Designing a minibinder against a RelE/ParE family toxin

The target is a type II toxin-antitoxin system RelE/ParE family toxin from Marinimicrobium: MSSKNVKAVRITPRAKNDLRDIWQYGAETWGEDQADTYFNTLFEAMEGLALEPGKGRTRPELLSQCSSYICGTHIIYYRERSNAVEILGVLHQRMDALSQLVKP

The starting binder has 77 residues: SSKRKEYFVKMLKRFFKRNGAKAPEIQELLRAALRGALSDKEIVERVKKFIANNKKFTPEARRFIMAVFMIFLDDDQ

Predicted starting complex, target first:
């Protein structure tokens, strides 16, 4: 039983766009049912980060208090806040996080 | 945003099919949503109410639908 979900998941506009693009690509490539499954896997990982914000890898070279967490073929970039885990972006593992999240 | 709403309604259809929810009130909800008779807020409230009254929805199913609301809802709707 998940007894203590202390922090909310807060998803930035950028990260929402990332997730919709990932879903659309998956739907076009593997079909809508499989895209739904992968979408849910990503969101489950985000809930896990809200429960255990420290389980990712710190990425101070990107942003202050930024961490990353690998899920599937993507990397979830997030930042811990006092009452939330803020999802900054969800990038394919081959994308450059600096250019995508910091220097657009 | 109309494409985002189209995806939203399709995701709802798959969600209910996957969870075996074929009740007449769900079919009426989906038809009303497709013809634009309901706001996104009305759709969300009706879906939440149906899920709350039906114990067969697993925690995983509830997670999926909440993620859909959070990510695919259009603020204008």

The site is mostly helical, with nonpolar target residues I11, L19, W23, F39 and F43, basic R20, and acidic E32, D33, D36, E44 and E47. The binder meets it with helices 1 and 4. All structures and binding outcomes here are predictions from modeled complexes, not measurements. Each round alters the parent, the best design so far.

The first round makes R4Y in helix 1 and F72Y in helix 4, which appear to impair predicted binding. Y4 escapes charge repulsion with target R20 and hydrogen bonds to D21, but Y72 only grazes R20, whereas F72 lay against R20, W23 and F39. That lost packing may outweigh the gain. The parent stays.

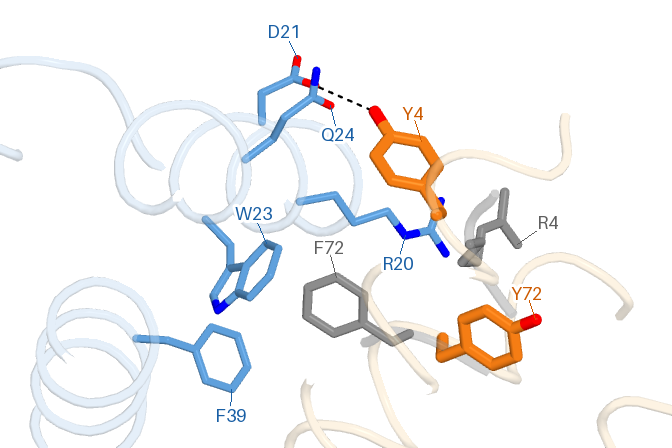
R4Y and F72Y near target R20, D21, W23 and F39, with old side chains gray, new ones orange and target residues blue. Here and below, any dashes link polar atoms that lie close in one sampled model; the description keeps to bonds found in a majority of the models.

Y7S in helix 1 and F64N in helix 4 produce far looser predicted binding than the parent. Y7 covered target W23, and F64 covered D36, F39 and N40. Small polar groups probably cannot replace those rings. The variant has no reliable placement and is dropped.

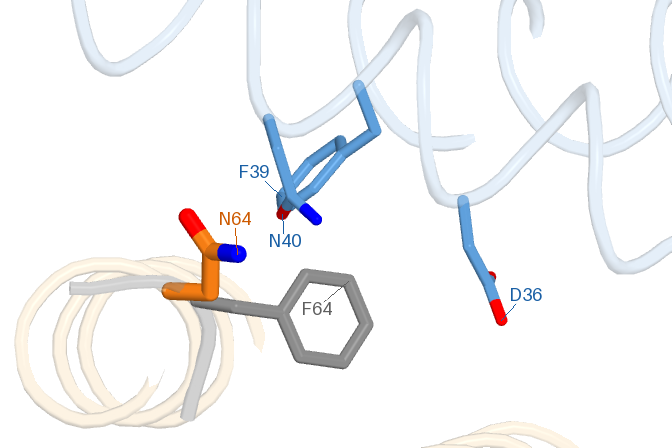
F64N near target D36, F39 and N40.

The predicted effect of R63Q and M70Q, both in helix 4, is strongly negative. R63 formed a salt bridge with target E47, and M70 touched I11 and F43. Glutamine offers neither the charge nor the nonpolar tip, which may explain why no dependable complex emerges. Neither is kept.

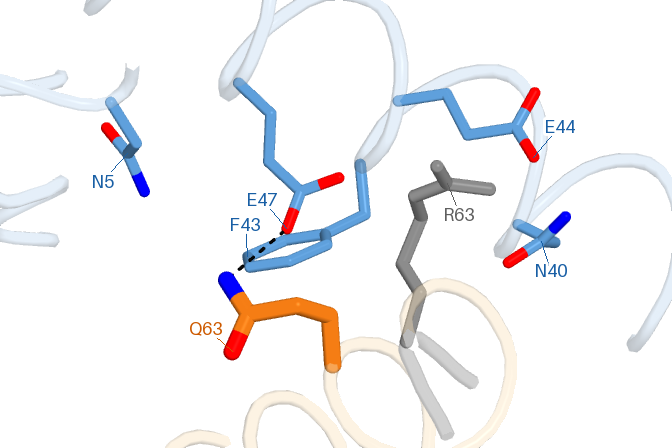
R63Q near target F43, E44 and E47.

A67G and I71V, in helix 4, yield a tighter predicted binder. G67 withdraws from target F39 and F43, while V71 gives up I11 but retains L19, F39 and a backbone hydrogen bond to R20. Binder M70 now reaches target V9, and K10 pairs with target E32. Less bulk may let the helix settle better. This becomes the parent.

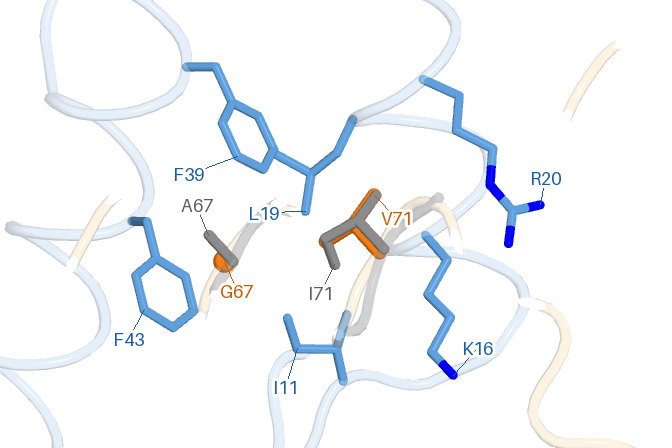
I71V and A67G near target I11, L19, R20, F39 and F43.

R18K in helix 1, with E60R and M70F in helix 4, appears to impair modeled binding. R60 gains a salt bridge to target E44, but K18 loses D36, and F70 loses V9 and I11. Flexible methionine may fit those strand residues better than a rigid ring. The parent stands.

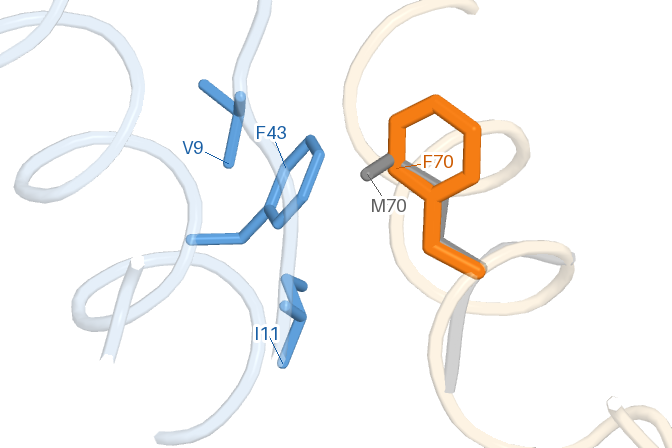
M70F near target V9, I11 and F43.

F50I in helix 3 and V71T in helix 4 produce predicted binding about equivalent to the parent's. Position 50 makes no lasting target contact. Threonine, shaped much like valine, preserves the contacts with target L19, F39 and R20. Neither replacement is adopted.

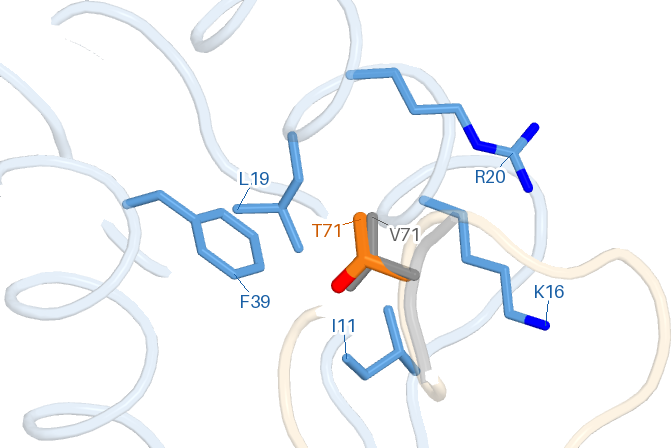
V71T near target L19, R20 and F39.

The computed effect of K48Y in helix 3, A52G in a loop and F64Y in helix 4 is positive. Only position 64 touches the target, and tyrosine keeps D36, F39 and N40, though a backbone hydrogen bond to N40 goes. Its hydroxyl may suit this partly polar patch, but the credit cannot be divided. All three enter the parent.

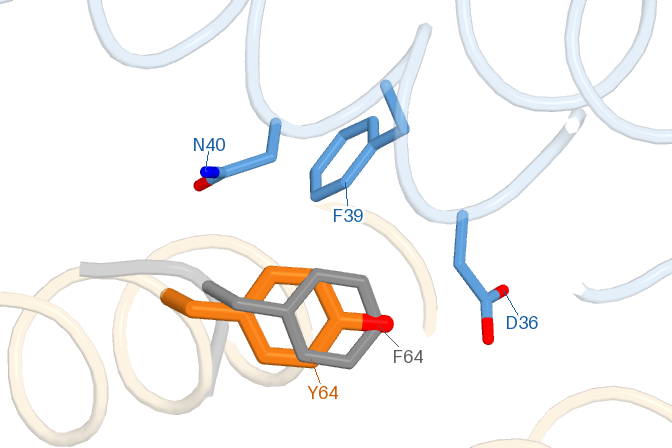
F64Y near target D36, F39 and N40.

M66I and F72Y, in helix 4, yield a tighter binder in the model. I66 leaves target F43, and Y72 holds R20 and F39 but releases W23. Binder K10 and R14 now lie against W23, and M11 regains F39. Since F72Y also featured in the unfavorable first round, its value may depend on its surroundings. Both are carried forward.

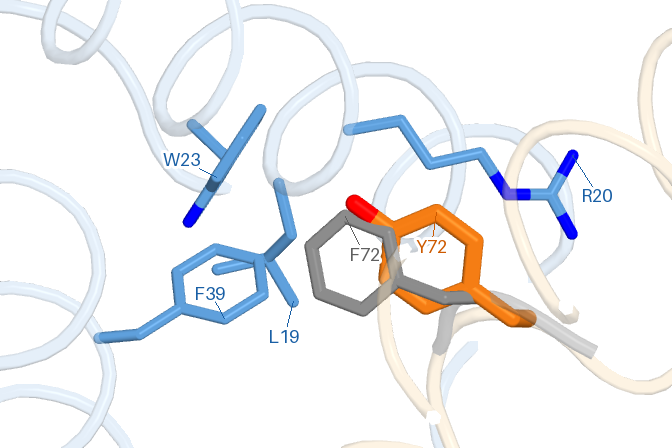
F72Y near target R20, W23 and F39.

K10E and R18K, in helix 1, appear to weaken predicted binding. E10 loses target W23 and the salt bridge to E32, as one would expect of an acid facing another acid. K18 still pairs with target D36 but no longer nestles against it. The parent is retained.

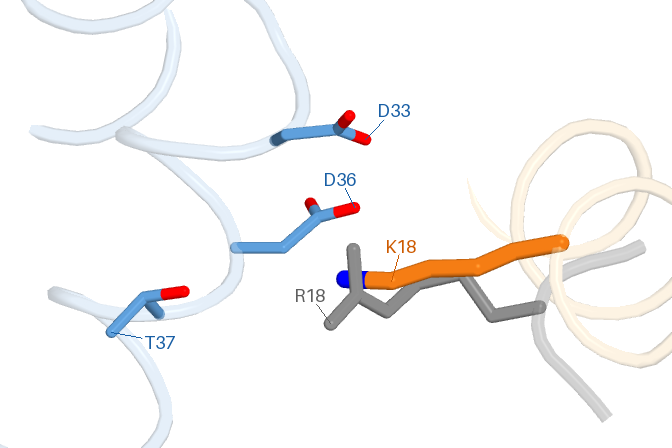
R18K near target D33, D36 and T37.

R4N and R18K in helix 1, with A61I in helix 4, produce much looser predicted binding. N4 only brushes target R20, where arginine's long chain rested, and K18 trades D36 for D33. Position 61 stays clear of the target. Helix 1 seems less well anchored, and the variant is dropped.

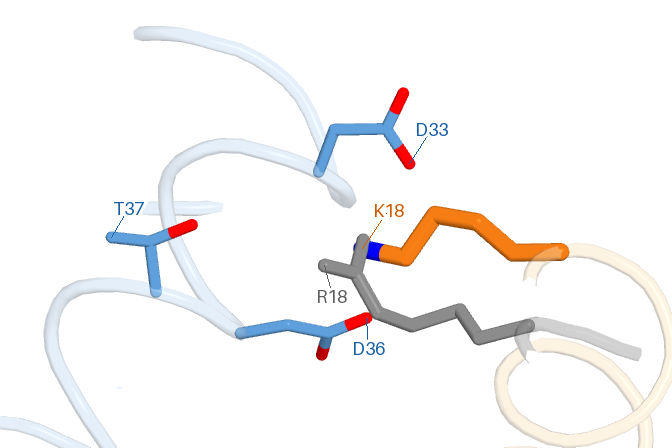
R18K near target D33, D36 and T37.

The modeled effect of F15Y and R18K, in helix 1, is strongly negative. K18 loses the salt bridge to target D36 and makes only glancing contacts. Position 15 has no persistent target contact, so any harm from its hydroxyl would presumably be indirect. The parent remains.

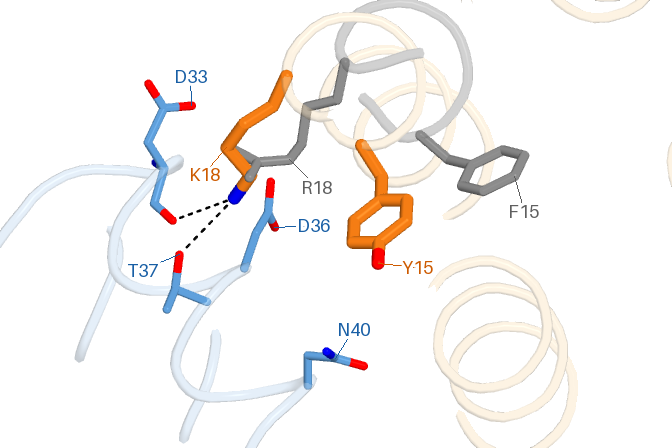
R18K and F15Y near target D33, D36, T37 and N40.

The loop replacements A37S and K56S yield a binder predicted to be roughly equivalent to the parent. Neither position engages the target before or after, consistent with that result. They are not kept.

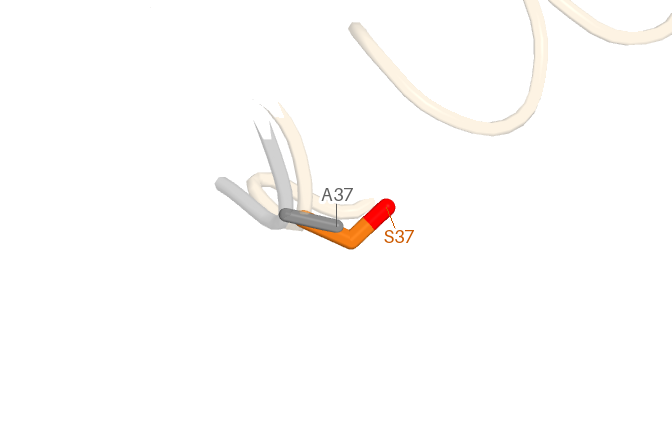
A37S, with no target residue close enough to draw.

R4N in helix 1 and E60D in helix 4 appear to impair computed binding. N4 touches and hydrogen bonds to target R20, and position 60 still just skims N40. However, binder K10 loses target W23 and E32, and M11 loses F39, suggesting that helix 1 shifts. The parent stays.

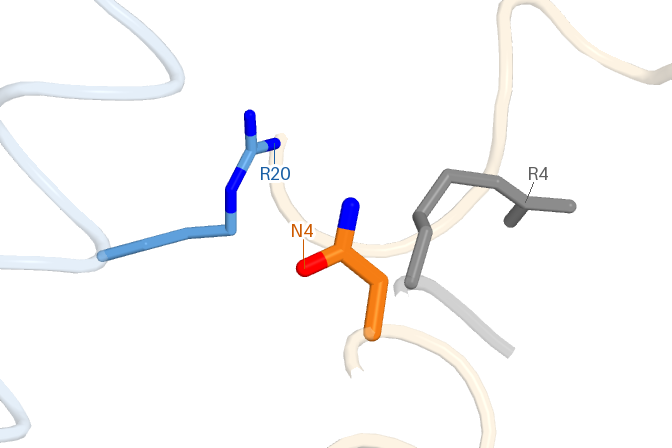
R4N beside target R20.

E25A in helix 2, with V44L and E45A in helix 3, produces far looser predicted binding. None of these positions engages the target, so direct contacts do not explain the result. Binder K10 slips off target W23 and R18 sits less snugly on D36, perhaps through altered helix packing. All are discarded.

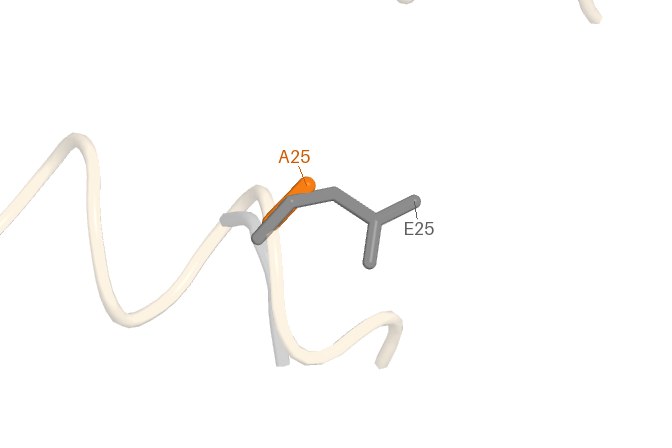
E25A, with the old binder laid onto the new pose and no target residue close enough to draw.

The predicted effect of R18Y in helix 1 and V71E in helix 4 is strongly negative. Tyrosine cannot form R18's salt bridge to target D36, and glutamate puts a charge where valine met L19 and F43. Either could explain why the model finds no trustworthy placement. The parent stands.

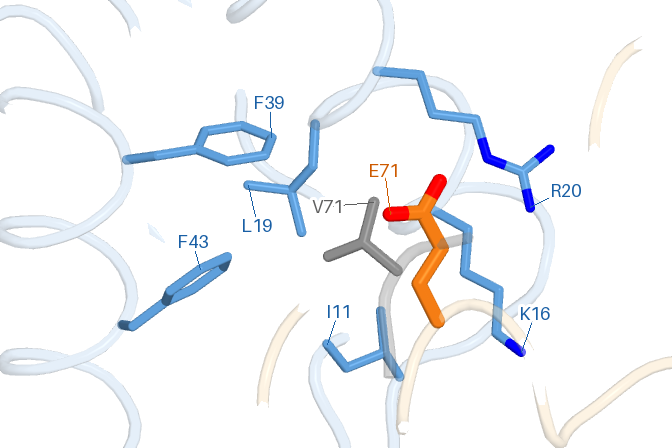
V71E near target L19, R20, F39 and F43, with the variant laid onto the earlier design's pose.

M11I in helix 1, with R63K and G67K in helix 4, yields a much looser predicted binder. I11 of the binder keeps target W23 but loses F39, and K63 gives up the salt bridges to E44 and E47. K67 reaches target F39, F43 and N40, but its bulk may crowd a close approach. None is kept.

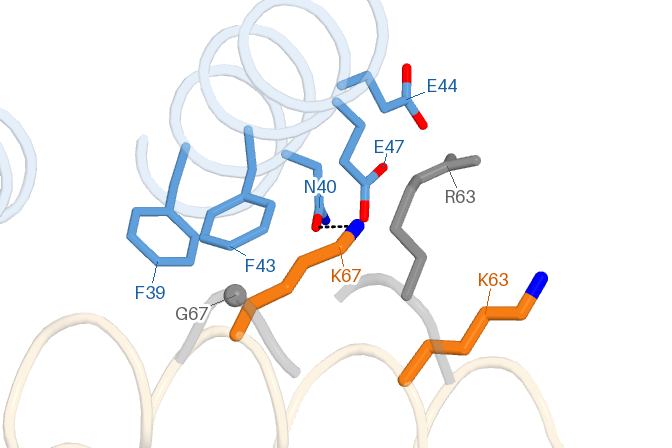
G67K and R63K near target F39, N40, F43, E44 and E47.

R4N and R18K, in helix 1, appear to impair predicted binding severely. N4 still touches target R20, but K18 hardly reaches D33 or D36, and binder K10 and R14 leave W23. R18K is never tested alone, yet every variant carrying it loses close packing against D36, suggesting that arginine's broad guanidinium group fits better there. The parent is retained.

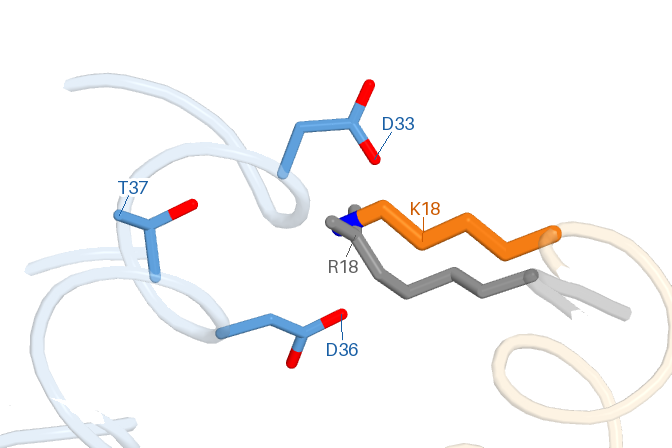
R18K near target D33, D36 and T37.

The best design carries K48Y, A52G, F64Y, M66I, A67G, I71V and F72Y. It has a confidently modeled interface and is predicted to bind far better than the start: SSKRKEYFVKMLKRFFKRNGAKAPEIQELLRAALRGALSDKEIVERVYKFIGNNKKFTPEARRYIIGVFMVYLDDDQ

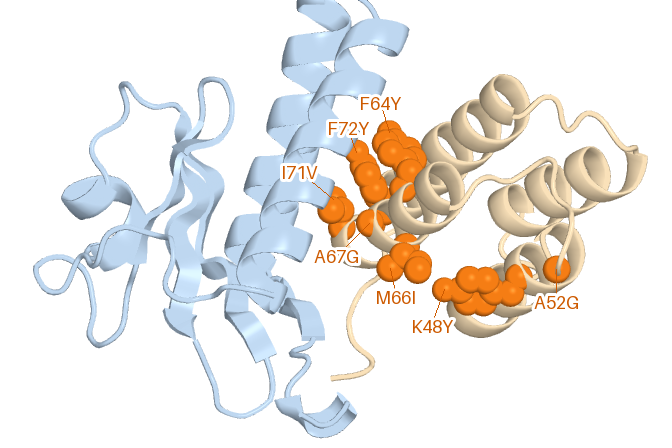
The final complex, with the target pale blue, the binder pale orange and side chains that differ from the start as orange spheres.

The predictions favor a nonpolar center edged by complementary charges, although the grouped replacements leave individual contributions uncertain. In the center, they favor binder M11 against target W23 and F39, flexible M70 against V9 and I11, and aromatic rings at 64 and 72 flanking F39. Position 67 is best kept small, and 71 suits a compact, uncharged side chain such as valine or threonine beside target L19.

Around the edge, they favor binder K10, R14 and R18 facing target E32, D33 and D36, with K10 and R14 also covering W23, and R63 facing E44 and E47. Binder R4 lies along target R20 despite their like charges, while the backbone of L73 and the carboxylate of D75 engage target K16. The predictions argue against shortening R4, substituting lysine at 18 or 63, placing acids at 10 or 71, adding bulk at 67, putting small polar groups in place of the nonpolar anchors, or assuming that positions away from the interface are free to change.